User: How does a small helical protein grip a surface of strands and loops, where aromatic rings and methionines lie among charged groups and exposed backbone? My target is an Lrp/AsnC ligand binding domain-containing protein from a Candidatus Bathyarchaeota archaeon.

Target sequence: MTKESNPHAFIMISCDPGTNEGLLNALWEVPEVIEAYAVYGIYDQMARVKTGTMAEFRELNARIRRLPNVRSTITMFID

Starting minibinder, 78 residues: PLEGLAKLFKENKEEGRELLKKALATGSREKVVSAIVSGILRHAPQEEAVKYLSYLFDAKKNPEKFDKVVDALLKAVN

Here is the predicted structure of the unmutated complex.
Amino acid sequence: MTKESNPHAFIMISCDPGTNEGLLNALWEVPEVIEAYAVYGIYDQMARVKTGTMAEFRELNARIRRLPNVRSTITMFID
Amino acid sequence: PLEGLAKLFKENKEEGRELLKKALATGSREKVVSAIVSGILRHAPQEEAVKYLSYLFDAKKNPEKFDKVVDALLKAVN
Repeated sequence: MTKESNPHAFIMISCDPGTNEGLLNALWEVPEVIEAYAVYGIYDQMARVKTGTMAEFRELNARIRRLPNVRSTITMFID
Repeated sequence: PLEGLAKLFKENKEEGRELLKKALATGSREKVVSAIVSGILRHAPQEEAVKYLSYLFDAKKNPEKFDKVVDALLKAVN
């Protein structure tokens, strides 16, 4: 049994240099993003997200990956 | 989880000290959270990282708990 109903996750995001602030602002406008932080290291940002279904999560992840200057995302599901 | 998180920072104390020092100098709680998250993501394996991040995000709901977490990490890196 997975936690597929009401997915809750950390999404780590890497983006093009110099685009961190713009991307963070864009993430804050996404309703499913509960909070987002700039981070240092291999990733540039981390967002905590919730969706009602796994299908909605997949759509959210695709939407985030299409934001300007996003290079990649990695998801860590919570529980 | 606090003990494991403190050990993680202690094992990487030069980076941990710099991350925490810079964040604390800003006076911003969000910058301190960002520093702790960064330390976790840089140094913990993914499975442990989820545990530490979940713990942190639960602890930050209570200012007294959050202060204890910060204090423990500062002691670990000094």

Advisor: It has to cover nonpolar surface while leaving polar groups with partners, here mainly using its third and fourth helices. All structures and outcomes I describe are computed by a structural model, so they are plausible but unverified by experiment. Swaps are always in the binder, and each variant is compared with the current lead, initially your starting design.

User: Binder Lys60, on helix 4, forms a salt bridge with target Glu35. What does p.Lys60Ala do?

Advisor: It is predicted to be deleterious, so the lysine stays. Alanine makes no lasting contact with the target, and losing the charge pair probably explains the cost.

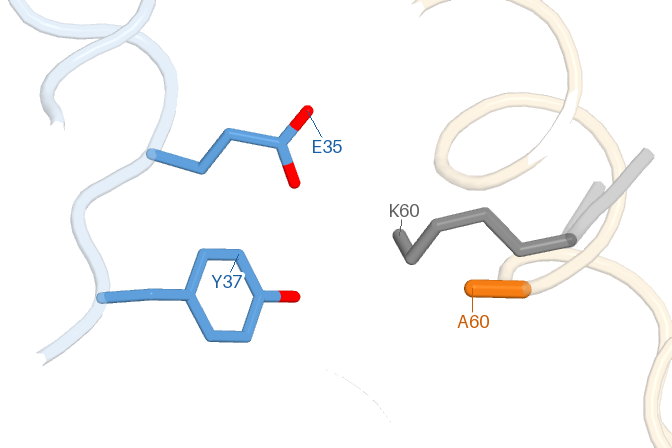
Swap p.Lys60Ala near target Glu35 and Tyr37, with old side chains gray, new ones orange and target residues blue. These views use one predicted model apiece and draw its polar contacts as dashes; the text goes by what most predictions agree on, which may be fewer bonds.

User: What about p.Val37Lys, p.Ser38His and p.Gln46Glu together? On helix 3, the valine touches target Val39 and Met46, and the serine rests against target Tyr40, hydrogen-bonding to its backbone. The glutamine, on helix 4, meets target Met76.

Advisor: The modelled interface deteriorates sharply, and the variant is dropped. The binder has no reliable placement, so new contacts are unknown. Putting charges against nonpolar side chains may be responsible, but no single swap can be blamed.

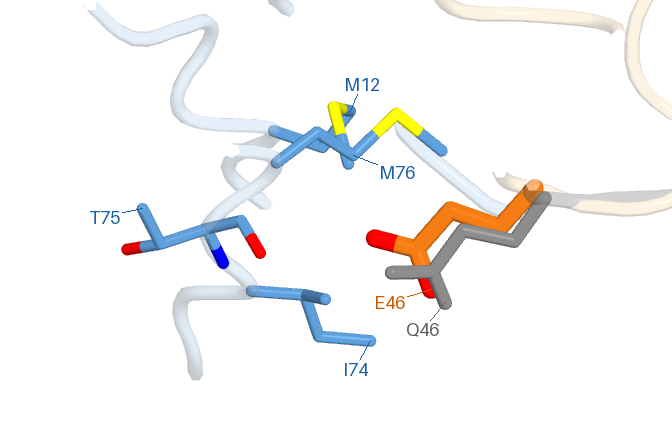
Swap p.Gln46Glu, overlaid on the earlier pose, near target Met12, Thr75 and Met76.

User: And p.Gln46Met alone, replacing that glutamine beside target Met76?

Advisor: That is predicted to be neutral, and glutamine is retained. The binder's methionine reaches target Met12 as well as Met76, but the extra nonpolar contact apparently adds little.

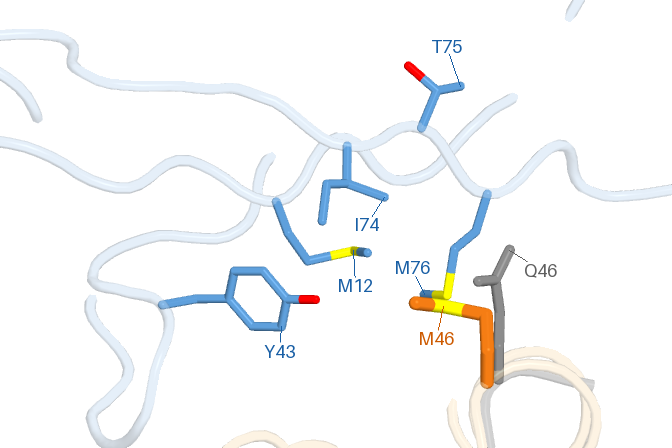
Swap p.Gln46Met near target Met12, Tyr43 and Met76.

User: Suppose we pair p.Val37Ile with p.Phe57Met. The valine touches target Val39 and Met46; the phenylalanine, on helix 4, touches target Phe10, Glu35, Tyr37, Met46 and Arg48.

Advisor: The modelled interaction gets much stronger, making this the current lead. Isoleucine adds target Tyr37 to the valine's contacts, while methionine keeps the ring's partners except Arg48. Binder Val50 also gains target Ile78, and binder Lys60 hydrogen-bonds to target Tyr37. An extra carbon and a flexible chain may fit this nonpolar patch more closely, though the credit cannot be divided.

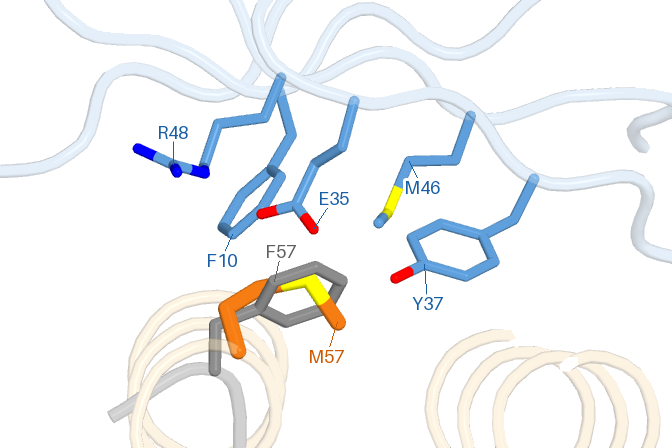
Swap p.Phe57Met among target Phe10, Glu35, Tyr37, Met46 and Arg48.

User: Binder Val33, on helix 3, lies against target Tyr37. How does p.Val33Ile fare?

Advisor: The modelled interface improves, and the swap joins the current lead. Isoleucine touches the same tyrosine. It might cover the ring a little better, but no new partner explains the gain.

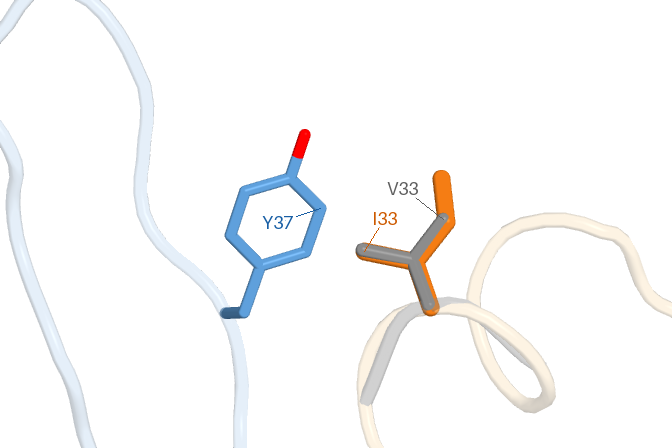
Swap p.Val33Ile beside target Tyr37.

User: How about p.Glu30Arg, p.Arg42Gln and p.Glu64Lys? On helix 3, the glutamate grazes target Tyr37 and the arginine grazes target Gly41. Binder Glu64, on helix 5, has no persistent target contact.

Advisor: The trio is predicted to be beneficial and is carried forward. Binder Arg30 lies against target Tyr37 and hydrogen-bonds to the backbone of target Ala36. Binder Gln42 only brushes target Tyr40 and Gly41, and Lys64 stays clear. Target Tyr40 gains contact with binder Leu19 but loses it with binder Ser34. The new arginine is a plausible contributor, since it can donate to backbone oxygen, but it is not tested alone.

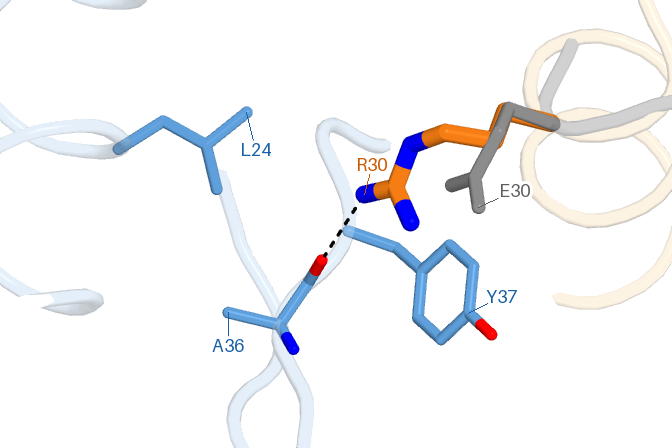
Swap p.Glu30Arg near target Leu24, Ala36 and Tyr37.

User: Consider p.Arg30Val, p.Ile33Phe and p.Ile37Tyr. All three old residues touch target Tyr37; the arginine also bonds to target Ala36, and binder Ile37 meets target Val39 and Met46.

Advisor: This combination is predicted to be strongly deleterious and is set aside. The model cannot place the binder with confidence. Two bulky rings may crowd the strand while valine gives up the hydrogen bond, although these effects cannot be separated.

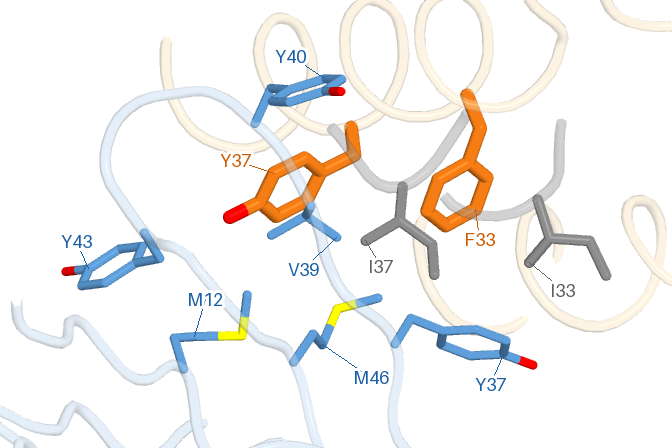
Swaps p.Ile37Tyr and p.Ile33Phe near target Tyr37, Val39, Tyr40 and Met46.

User: What if p.Arg30Phe alone replaces the arginine that contacts target Tyr37 and the Ala36 backbone?

Advisor: The modelled interaction is about as strong as before, so arginine remains. Phenylalanine loses the hydrogen bond but touches target Leu24 and Trp28 along with Tyr37. Nonpolar contact seems to compensate for the missing polar one.

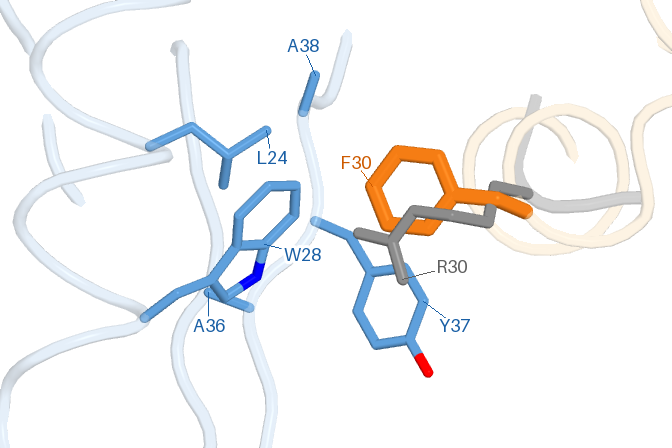
Swap p.Arg30Phe near target Leu24, Trp28, Ala36 and Tyr37.

User: What happens with p.Ile33Val, shortening the binder side chain against target Tyr37?

Advisor: The reversal is predicted to be neutral, and isoleucine is kept. Valine still touches the tyrosine. The earlier advantage of isoleucine may therefore be modest, or depend on neighbours that have since changed.

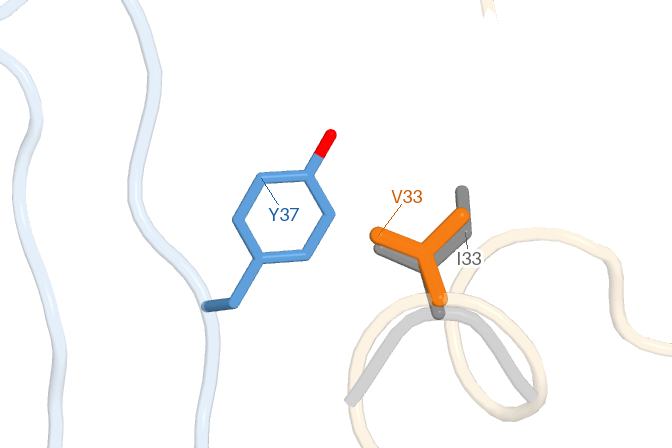
Swap p.Ile33Val beside target Tyr37.

User: Binder Ile37 sits against target Tyr37, Val39 and Met46. What does p.Ile37Lys do?

Advisor: The modelled interface deteriorates greatly, leaving the current lead unchanged. No dependable binding arrangement emerges. Burying a charge in this nonpolar patch is probably costly, which could also account for the earlier triple variant with lysine here.

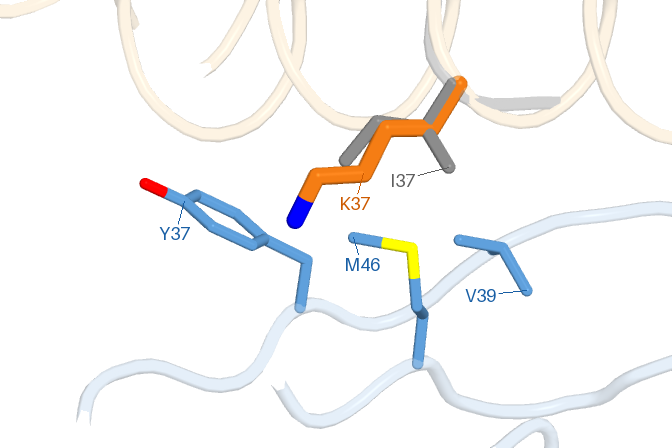
Swap p.Ile37Lys, overlaid on the earlier pose, near target Tyr37, Val39 and Met46.

User: And p.Ser54Thr? That helix 4 serine just brushes target Phe10 and Ile78.

Advisor: The modelled interface holds steady, and the swap is not adopted. Threonine makes the same glancing contacts, so its added methyl group presumably buries little.

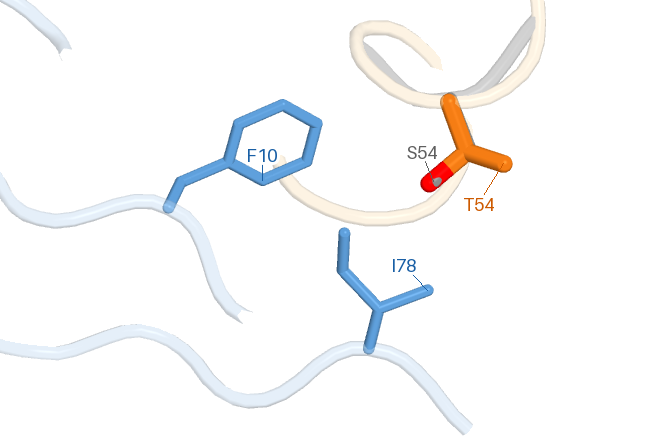
Swap p.Ser54Thr near target Phe10 and Ile78.

User: Binder Ser38 touches target Tyr40 and bonds to its backbone. How does p.Ser38Arg compare?

Advisor: The modelled interaction gets weaker, so serine stays. Arginine keeps both kinds of contact, but binder Leu19, on helix 2, loses its hold on that tyrosine. The longer side chain may disturb the fit around the target's loop.

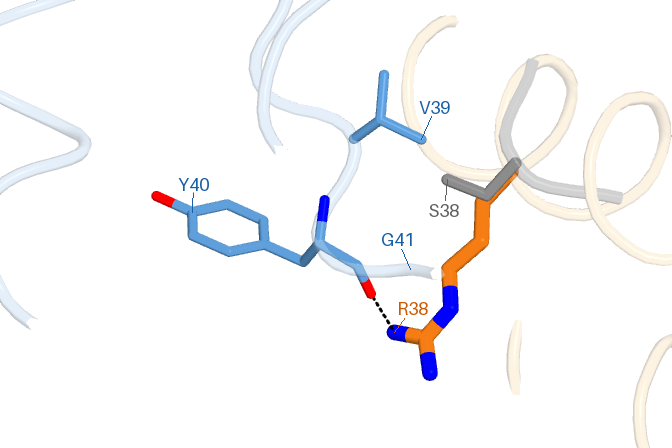
Swap p.Ser38Arg beside target Val39, Tyr40 and Gly41.

User: What about p.Lys68Thr, on helix 5, where the lysine has no regular target partner?

Advisor: It is predicted to be neutral and is left out. Threonine finds no partner either, as expected for a position away from the interface.

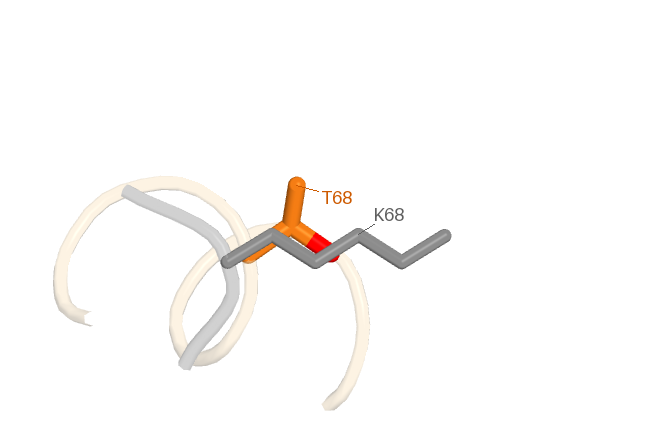
Swap p.Lys68Thr, with no target residue near enough to draw.

User: Take p.Arg30Gln with p.Leu53Phe. The arginine contacts target Ala36 and Tyr37; the leucine, on helix 4, touches target Phe10 and Met46.

Advisor: The pair is predicted to be deleterious, and neither is kept. Glutamine retains the tyrosine contact without the backbone bond. Phenylalanine keeps the leucine's partners, and binder Val50 gains target Phe10, but binder Met57 loses target Met46. Either the lost bond or crowding by the ring could be responsible.

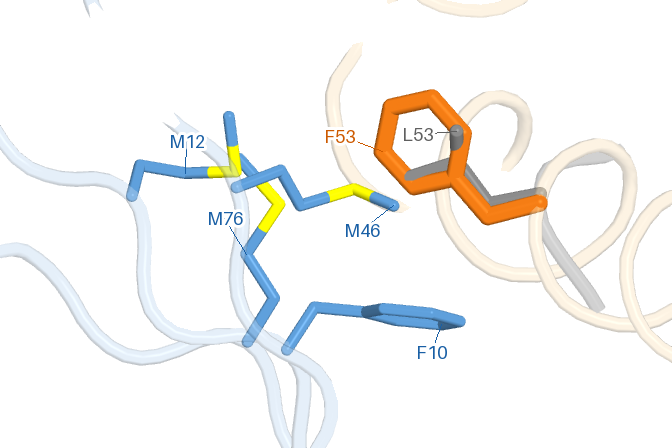
Swap p.Leu53Phe among target Phe10, Met12, Met46 and Met76.

User: What of p.Ile37Leu, p.Val50Ile and p.Leu53Phe? The isoleucine touches target Tyr37, Val39 and Met46; the valine, target Met76 and Ile78; the leucine, target Phe10 and Met46.

Advisor: The modelled interaction gets far weaker, and the current lead stands. Binder positions 37 and 53 keep their partners, but binder Ile50 misses target Ile78, and binder Met57 again parts from target Met46. All three swaps are nonpolar, which suggests that shape matters here too.

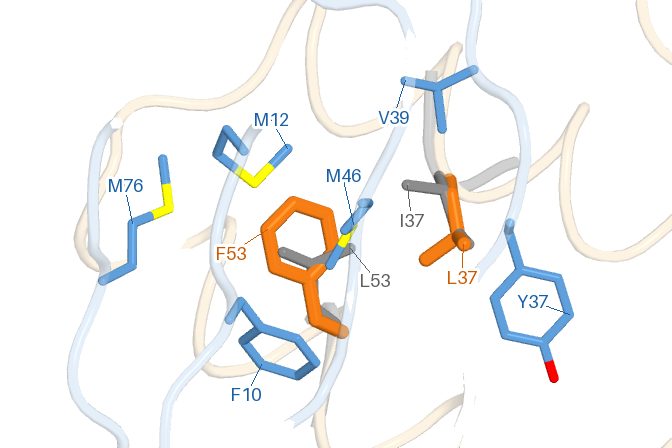
Swaps p.Ile37Leu and p.Leu53Phe near target Phe10, Tyr37, Val39 and Met46.

User: Binder Ser34, on helix 3, hydrogen-bonds to the backbone of target Ala38. What does p.Ser34Ile do?

Advisor: The predicted effect is neutral, so serine is retained. Isoleucine trades that bond for contact with target Tyr37 and Tyr40, while binder Met57 loses target Glu35 and Tyr37. Gains and losses appear to cancel.

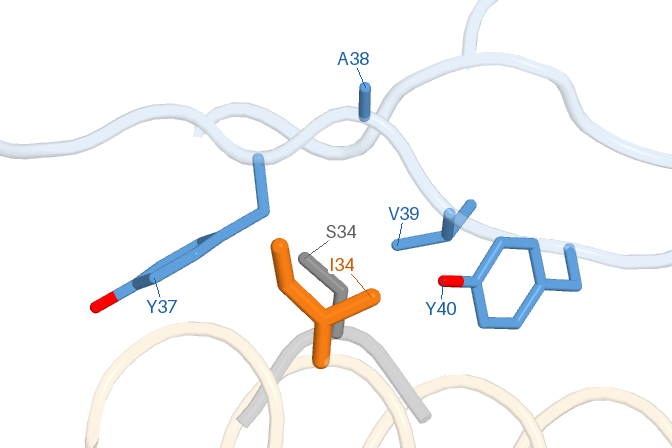
Swap p.Ser34Ile near target Tyr37, Ala38 and Tyr40.

User: And p.Ile37Val, p.Ser38Gly and p.Leu53Ala? The isoleucine touches target Tyr37, Val39 and Met46, the serine bonds to target Tyr40, and the leucine meets target Phe10 and Met46.

Advisor: The modelled interface deteriorates severely, and the variant is discarded. Valine loses target Tyr37, alanine loses target Met46, and glycine merely skims target Val39 and Tyr40, without the hydrogen bond. Together the smaller residues probably leave gaps, and glycine may also loosen the helix.

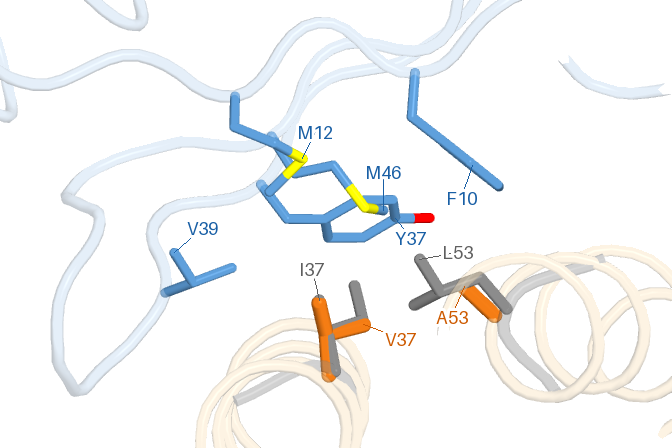
Swaps p.Ile37Val and p.Leu53Ala near target Phe10, Tyr37, Val39 and Met46.

User: How do p.Gln46Lys and p.Leu53Phe fare? The glutamine touches target Met76, and the leucine touches target Phe10 and Met46.

Advisor: They are predicted to be deleterious and are not carried forward. Both keep those partners, and binder Val50 gains target Phe10, but binder Met57 loses target Met46. That loss accompanies every variant with Phe53, suggesting that the ring displaces its neighbour, although this swap never appears alone.

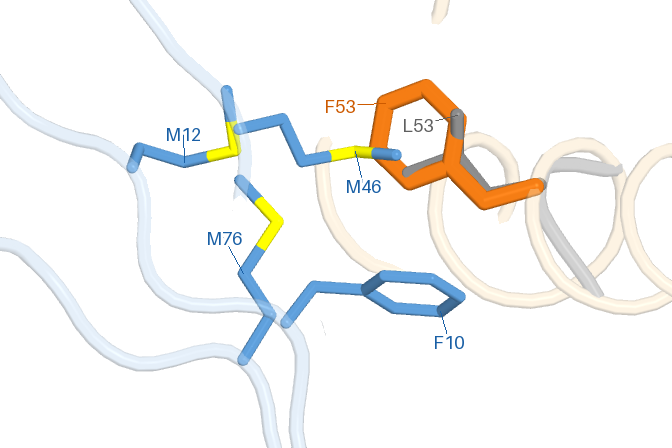
Swap p.Leu53Phe near target Phe10, Met12, Met46 and Met76.

User: Which design comes out best overall?

Advisor: The current lead, carrying p.Glu30Arg, p.Val33Ile, p.Val37Ile, p.Arg42Gln, p.Phe57Met and p.Glu64Lys. It is predicted to be far better than the start, with a confidently modelled interface.

Final sequence: PLEGLAKLFKENKEEGRELLKKALATGSRRKVISAIISGILQHAPQEEAVKYLSYLMDAKKNPKKFDKVVDALLKAVN

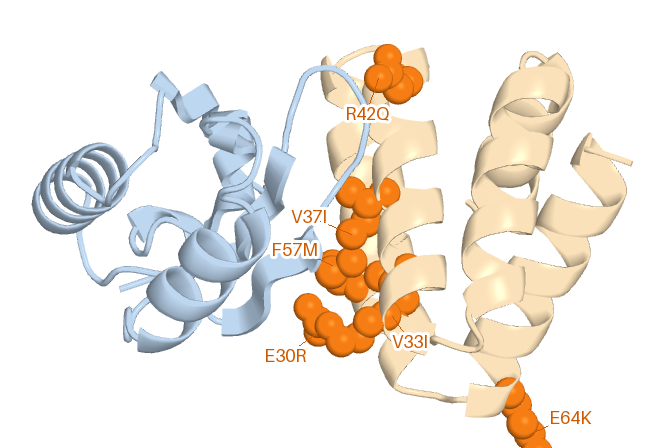
The final complex, with the target pale blue, the binder pale orange and side chains that differ from the start as orange spheres.

User: So what does this target want from a binder?

Advisor: The predictions favor a closely fitted nonpolar centre: binder Ile37, Leu53 and Met57 around target Phe10, Tyr37, Val39 and Met46, with binder Leu41 and Val50 extending coverage to target Met12, Met76 and Ile78. Binder position 33 accepts isoleucine or valine against target Tyr37.

Around that centre, they favor binder Lys60 paired with target Glu35, and a small serine at binder position 38 bonding to target Tyr40, alongside binder Leu19. Binder Arg30 and Ser34 bond to the target's backbone, but phenylalanine and isoleucine, respectively, do about as well through nonpolar contact.

The predictions argue against lysine at binder position 37, arginine at 38 and removing the charge at 60. Less certainly, since these swaps come in combinations, they discourage aromatic rings at binder positions 33, 37 and 53, and shrinking several central side chains at once.